Stepwise changes to a nanobody against an Actinomycetes carrier domain-containing protein

The target is a carrier domain-containing protein from Actinomycetes, shown here as what may be a single domain: MERAPVNRDEVLQEIHQIAKEFAASSGRTVNENSQNFLDAYGFTSLDALEFLLLLEERFGVTFEDEDLTEDTLTSEDRLAEYVVERLG

The starting nanobody, numbered sequentially along the chain rather than by an antibody scheme: QVQLVETGGGLVQPGGSLKLSCAASGSTSGIKLWGWYRQAPGKQRELVATMLGGIALDSEDSVKGRFTISRDNAKNTVYLQMNSLKPEDTAVYYCNALSVRGGREDYWGQGTQVTVSS

Predicted structure:
Amino acid sequence: MERAPVNRDEVLQEIHQIAKEFAASSGRTVNENSQNFLDAYGFTSLDALEFLLLLEERFGVTFEDEDLTEDTLTSEDRLAEYVVERLG
Amino acid sequence: QVQLVETGGGLVQPGGSLKLSCAASGSTSGIKLWGWYRQAPGKQRELVATMLGGIALDSEDSVKGRFTISRDNAKNTVYLQMNSLKPEDTAVYYCNALSVRGGREDYWGQGTQVTVSS
Repeated sequence: MERAPVNRDEVLQEIHQIAKEFAASSGRTVNENSQNFLDAYGFTSLDALEFLLLLEERFGVTFEDEDLTEDTLTSEDRLAEYVVERLG
Repeated sequence: QVQLVETGGGLVQPGGSLKLSCAASGSTSGIKLWGWYRQAPGKQRELVATMLGGIALDSEDSVKGRFTISRDNAKNTVYLQMNSLKPEDTAVYYCNALSVRGGREDYWGQGTQVTVSS
């Protein structure tokens, strides 16, 4: 069920919860030197893809290949900004 | 329908370097995940490195620090820079692309032979 456009904090909370659930399914190795939060959570490449596809379904957005960069995925905050822009 | 063509393999001495290329053609807009795999004679195909969009994620432990996956977004081309090559790296190297357009589809190239020998 789709939600009406929401504030950034609600989007961020949902992204964080989904990421936390995926991180619980992987090892608990935290990488403080990570260049993006997906690697910091220890996601495999398949886990990261599944995570992004779930976000697409949850929010009704599409992640374009050109938008999957270390700059965009630096933090959950940046990812939430991207999602909010597409909901706008 | 995606077609992948690997190039850049060859014979090289231990300690040498090679750069493999994988050019994708066809309906490439749905590709999200790129990978390099290798298969030595009589062994199972194994993962070498993966890239989600422009982000390298997986790398096989024995190649960490020696092999680097990269891509050129404008040319739908993925690369594998291979440094400090060892005889154990001898294998056929395959490019893989995972497309999510209309469902999940794996595509594979024909492979390029890398031989590391004195």

Every structure and every verdict on binding below was computed, and none was measured.

1. The mutant I55Q+V100L scored level with the starting design, which remained the parent. In CDR2, Q55 stayed against target T69, E70 and L73, giving up packing on L68 but hydrogen bonding to the E70 backbone. In CDR3, the longer L100 reached target L49 as well as L53. The gains may have offset the loss of a hydrophobic side chain at 55.

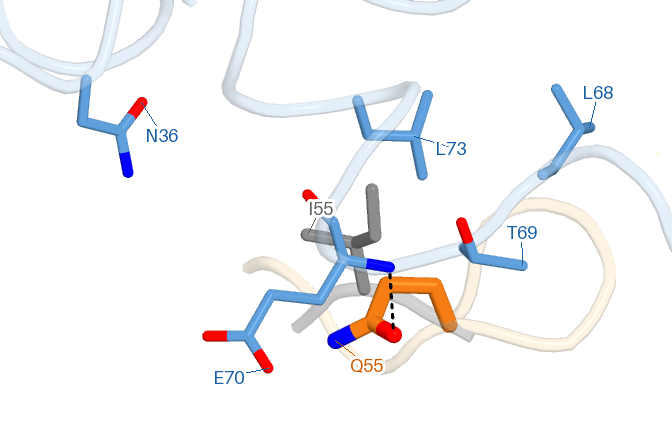
The I55Q swap near target L68, T69, E70 and L73, with the old side chain gray, the new one orange and target residues blue. In every panel, a dashed line is a polar contact in that particular model; the text goes by what most predictions agree on, which may be fewer bonds.

2. T50N+D58V+V100L underperformed in silico, and the model could not place it reliably on the target. In the parent, CDR2 residues T50 and D58 both hydrogen bonded to target S45. Valine cannot make such side-chain bonds, and asparagine presents its polar groups differently from threonine. Since V100L had appeared in a tolerated mutant, the CDR2 swaps were the likelier cause.

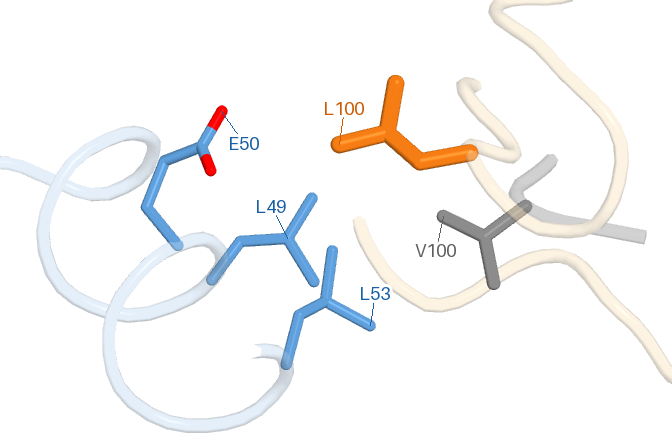
V100L overlaid on the parent's pose, beside target L49, E50 and L53.

3. L33N+G53T+D58I was predicted to be severely damaging and gave no dependable pose. The parent's L33, in CDR1, had rested on target S45, while G53 in CDR2 only grazed target D65 and L68. The mutant made the first polar, added bulk to the second and removed the D58 carboxylate that bonded to S45. Any of these could have mattered.

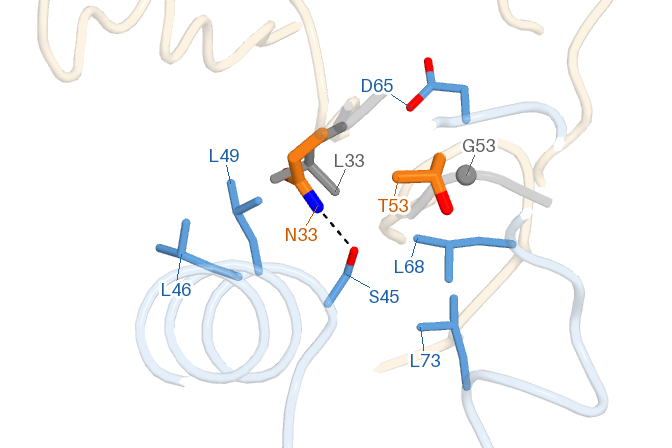
L33N and G53T, with target S45, L46, L49, D65 and L68.

4. With I31R+L52R+G53L, the modelled interaction got much weaker, and the position of the nanobody became uncertain. I31 in CDR1 had hardly met target D65, but the binder's L52 in CDR2 had lain against target A48 and L49. A charged arginine would probably fit poorly on that nonpolar patch, and leucine at 53 may have crowded the loop.

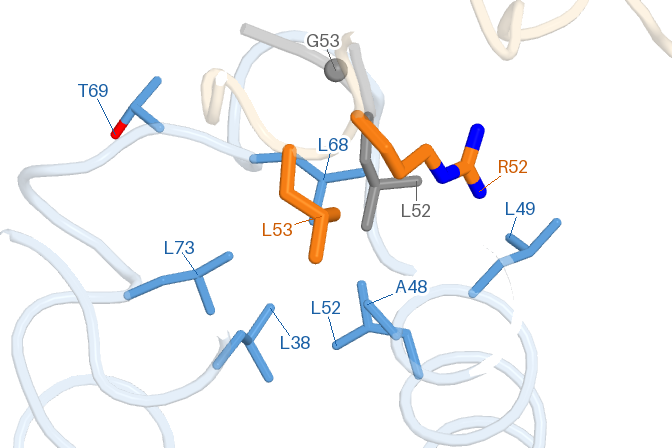
L52R and G53L superimposed on the parent's pose, near target A48, L49, L52 and L73.

5. I55F+L57M+R104L was more likely to bind, by the model, and became the parent. F55 kept contact with target T69, E70 and L73 and extended to L38 and T74. Nearby in CDR2, M57 added target A48 and L38 to the old contact with S45. In CDR3, L104 traded a salt bridge with target E50 for packing against E50 and L53. Broader hydrophobic coverage plausibly helped, though no swap could be credited alone.

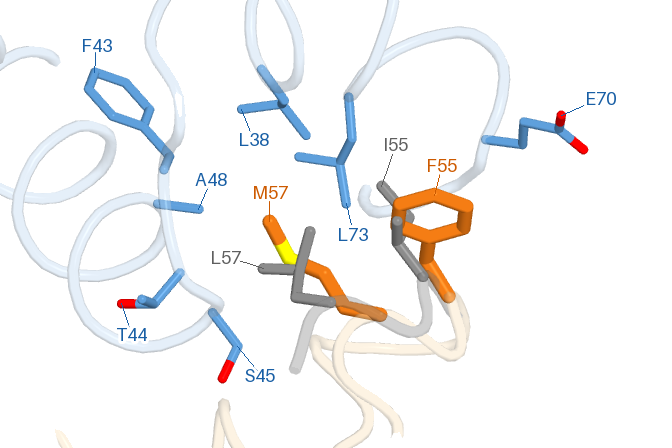
I55F and L57M among target L38, S45, A48, E70 and L73.

6. The CDR3 pair L98I+G102Y scored above the parent and was carried forward. The contacts did not readily explain this: I98 only brushed target L46 and L49, where leucine had packed on L49, and Y102 found no lasting partner, just like the glycine before it. Elsewhere, the binder's L52 gained contact with the target's L52, so an indirect adjustment of the loops was possible.

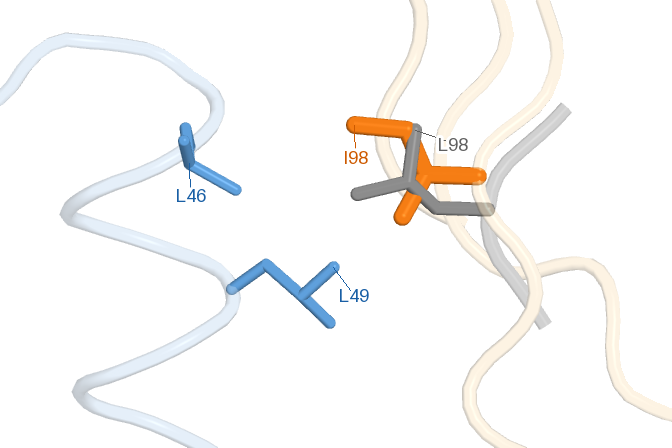
L98I next to target L46 and L49.

7. G54L+F55L+L104I was predicted to be tolerated without improving on the parent, which stayed. L54, in CDR2, kept the backbone hydrogen bond to target L68 and added packing on E66 and T69. The smaller L55 no longer reached target T74, and I104 shifted from target L49 toward L53 while staying on E50. These changes may have cancelled out.

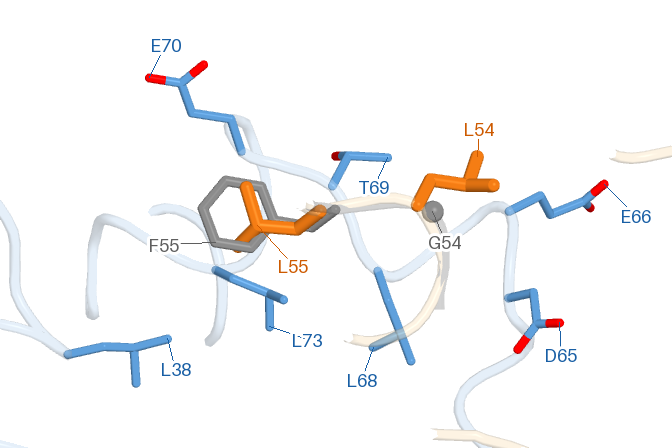
F55L and G54L alongside target E66, L68, T69, E70 and L73.

8. I31F+L33V+F55I scored below the parent. F31 remained at the fringe of target D65, and V33 touched target L49 as well as S45. Returning to isoleucine at 55 lost the contact with target T74 and the backbone bond to L68, although it packed on L68. The binder's K32 also lost a salt bridge to target D65. The cost could have come from either loop.

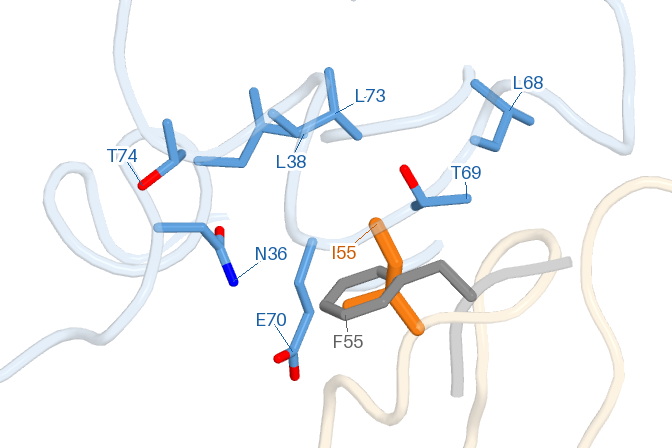
F55I with target L68, T69, E70, L73 and T74.

9. L33I+L52G was far less likely to bind, by the model, which settled on no trustworthy complex. In the parent, the binder's L52 had nestled among target A48, L49, L52 and L73. Glycine would leave that hydrophobic site empty and make CDR2 more flexible, a likelier explanation than the conservative swap at 33 beside target S45.

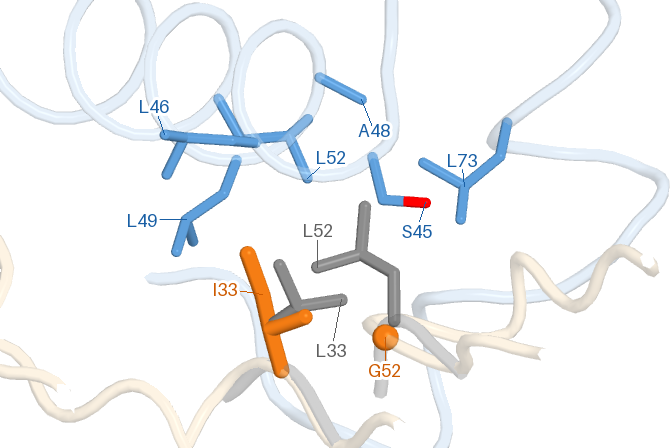
L52G and L33I placed on the parent's pose, with target S45, A48, L49, L52 and L73.

10. The single swap F55M left the modelled interaction about as strong as before, and F55 was retained. Methionine covered target T69, E70, L73 and T74 as phenylalanine had, though without the backbone bond to L68. An aromatic ring therefore seemed unnecessary here, since a long, flexible nonpolar side chain could serve.

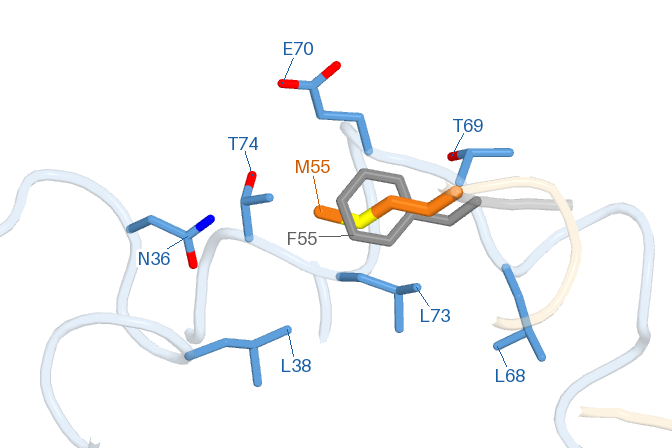
F55M against target T69, E70, L73 and T74.

11. For I98F+L104T, the modelled interaction got weaker. F98 packed on target L46, which isoleucine had only skimmed. T104, however, gave up leucine's contacts with target L49 and E50 and scarcely reached L53. A short, polar side chain may have covered this helix too poorly, although the ring at 98 could also have been at fault.

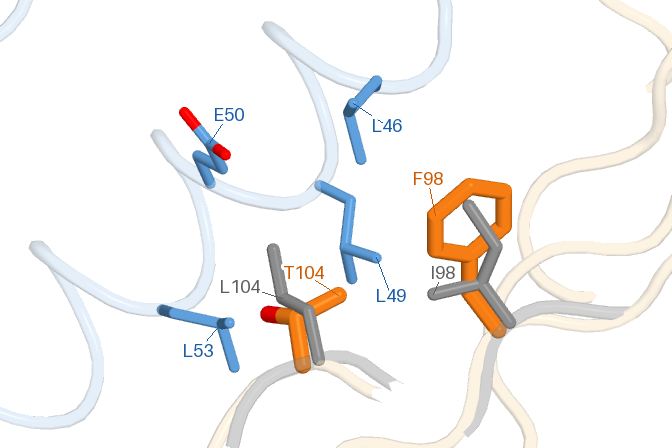
L104T and I98F facing target L46, L49, E50 and L53.

12. G54H outperformed the parent in silico and replaced it. Histidine preserved the backbone hydrogen bond to target L68, packed against D65 and E66, and formed a hydrogen bond with D65. The binder's K32 lost its salt bridge to that same aspartate. Because this swap came alone, the gain belonged to it, probably because a ring that can donate a hydrogen bond suits this acidic stretch.

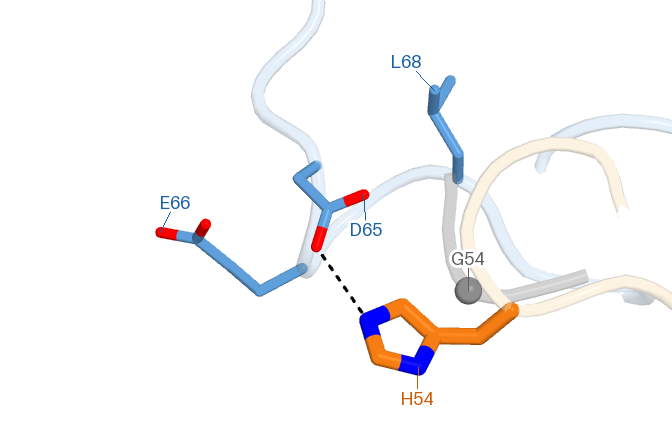
G54H beside target D65, E66 and L68.

13. T50Y, also made alone, scored far below the parent. Threonine had hydrogen bonded to target S45, whereas tyrosine merely pressed against it. Both carry a hydroxyl, but tyrosine holds it at the far end of a bulky ring. The result suggested that this position needed a small side chain with a polar group close to the backbone.

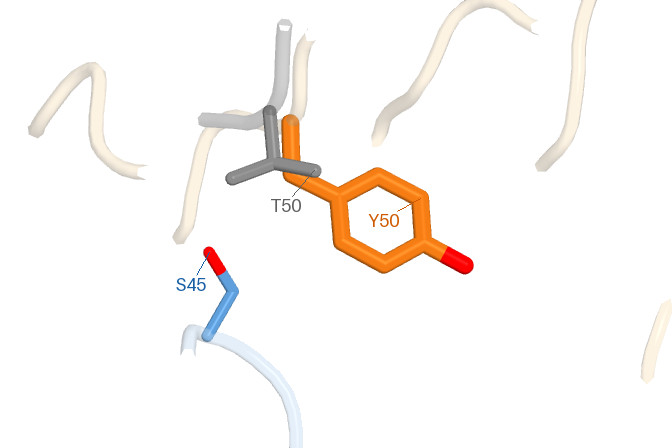
T50Y and target S45.

14. L52Y+G53F underperformed by a wide margin in silico. Y52 touched target L49, L52 and L73 but lost A48, and F53 leaned on target D65. Next door, the binder's H54 lost both its packing on D65 and its backbone bond to target L68. The adjacent new rings probably pushed CDR2 out of its close fit.

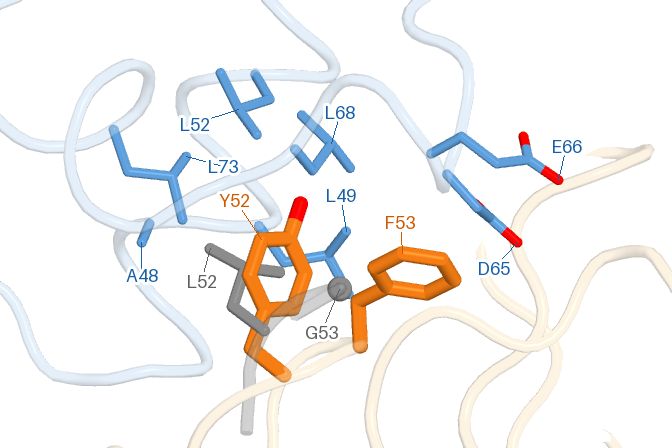
L52Y and G53F amid target A48, L49, L52, D65, L68 and L73.

15. L33Y+D58E+I98F was less likely to bind, by the model. E58 reproduced aspartate's packing on target T44 and S45 and its hydrogen bonds to S45. Y33 and F98 both contacted target L46, but each lost the contact with L49 that its predecessor made in this parent. Reduced coverage of L49 was a plausible cause, though the longer acid at 58 was not ruled out.

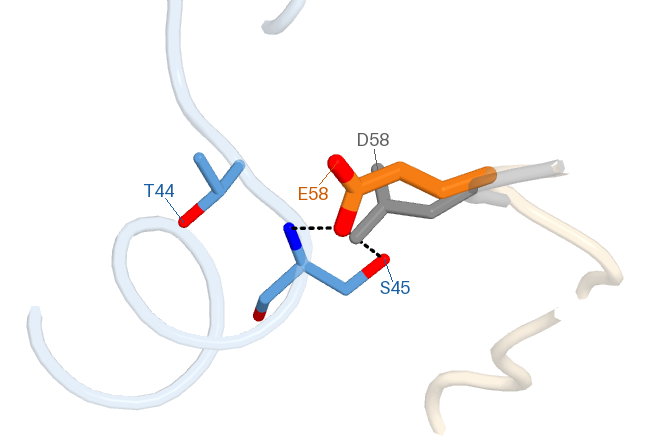
D58E next to target T44 and S45.

16. L52E+D58Q+I98F was predicted to be highly damaging, and no convincing pose emerged. It put a negative charge where the binder's leucine had met target A48, L49 and L73, and removed the charge from the residue bonding to target S45. It also repeated the ring at 98, near target L49. Burying a carboxylate among nonpolar groups would be especially costly.

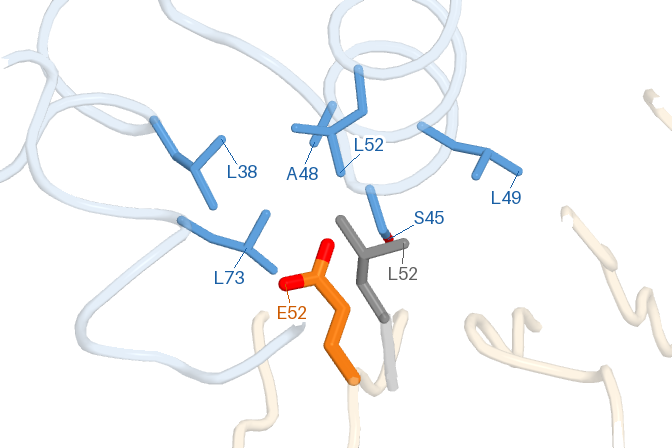
L52E modelled on the parent's pose, with target A48, L49, L52 and L73.

17. L52I+F55L+L104P scored lower than the parent. I52 kept target A48 and L49 but exchanged L73 for the target's L52. L55 held only target E70 and L73, losing T69 and T74, while P104 withdrew from target L49 and made only glancing contact with L53. As F55L had appeared in a tolerated mutant, the altered branching at 52 or the rigid proline seemed more suspect.

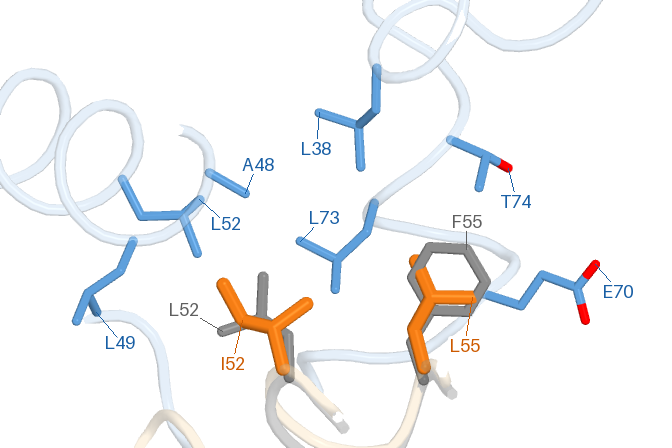
L52I and F55L near target A48, L49, L52, E70, L73 and T74.

18. The modelled interaction weakened sharply with L52Q+V100I. Q52 retained target L49 but lost A48 and L73, and I100 kept target L53 but lost L49. Hydrogen bonds from the binder's K32 to the target F63 backbone and from H54 to target D65 also disappeared. Even an uncharged polar group at 52 may have unsettled the surrounding interface.

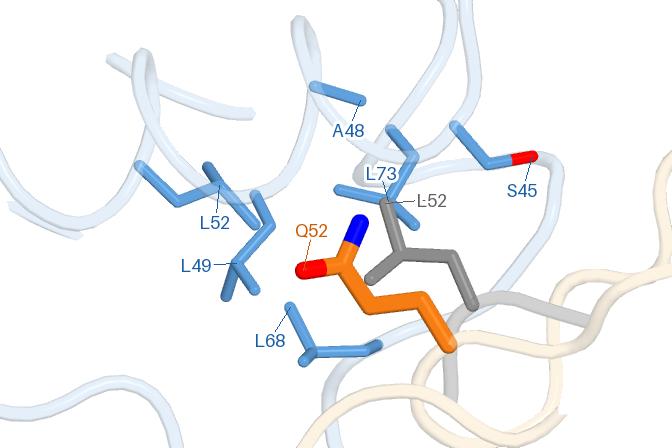
L52Q with target A48, L49, L52 and L73.

19. L52F+F55T was predicted to be damaging. F52 kept all of leucine's partners and added the target's L52. T55 hydrogen bonded to the backbone of target E70 and packed on that residue, but lost T69, L73 and T74. That shrunken coverage could explain the decline, although the ring at 52 may also have been too large.

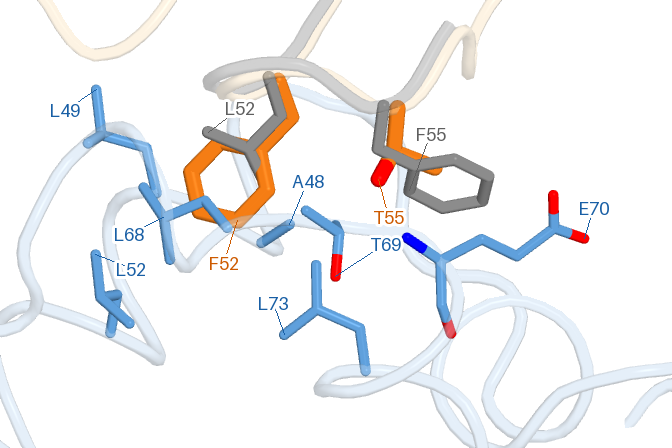
L52F and F55T among target A48, L49, L52, T69, E70 and L73.

The best design overall was mutant 12, which carried G54H+I55F+L57M+L98I+G102Y+R104L relative to the start. It scored far above the starting nanobody, and its interface was predicted with confidence.

Its sequence: QVQLVETGGGLVQPGGSLKLSCAASGSTSGIKLWGWYRQAPGKQRELVATMLGHFAMDSEDSVKGRFTISRDNAKNTVYLQMNSLKPEDTAVYYCNAISVRYGLEDYWGQGTQVTVSS

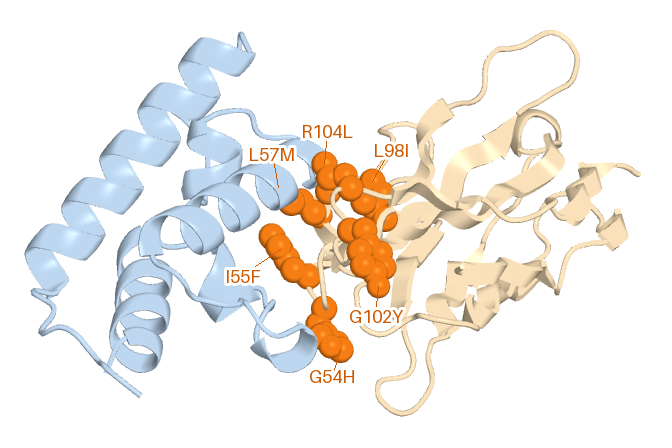
The whole final complex, with the target pale blue, the binder pale orange and the side chains that differ from the start as orange spheres.

The predictions favored a binder whose CDR2 carried most of the interface, with a hydrophobic center between polar anchors. At the center, they favored leucine at binder position 52, against target A48, L49 and L73. Every mutant that replaced it scored lower, and far lower when the replacement was charged, polar or glycine, although each also carried other swaps. Beside it, they favored a large nonpolar residue at 55, phenylalanine or methionine, across target T69, E70, L73 and T74. The best design also had M57 reaching target L38 and A48.

For the anchors, the model preferred the small T50 and the acidic D58 hydrogen bonding to target S45. On the other side it preferred H54, bonding to target D65 through its side chain and to L68 through its backbone. Framework R71 added a salt bridge to target D65, and K32 bonded to the target F63 backbone, though neither was varied.

Along the target helix bearing L46, L49 and L53, the predictions favored aliphatic side chains, supplied by L33, I98, V100 and L104. Y102 came with a predicted gain but had no evident role at the interface. The clearest swap to avoid was tyrosine at 50. On the less direct evidence of combined swaps, the predictions also argued against replacing L52, G53 or D58, placing aromatic rings at 33 or 98, and using threonine or proline at 104.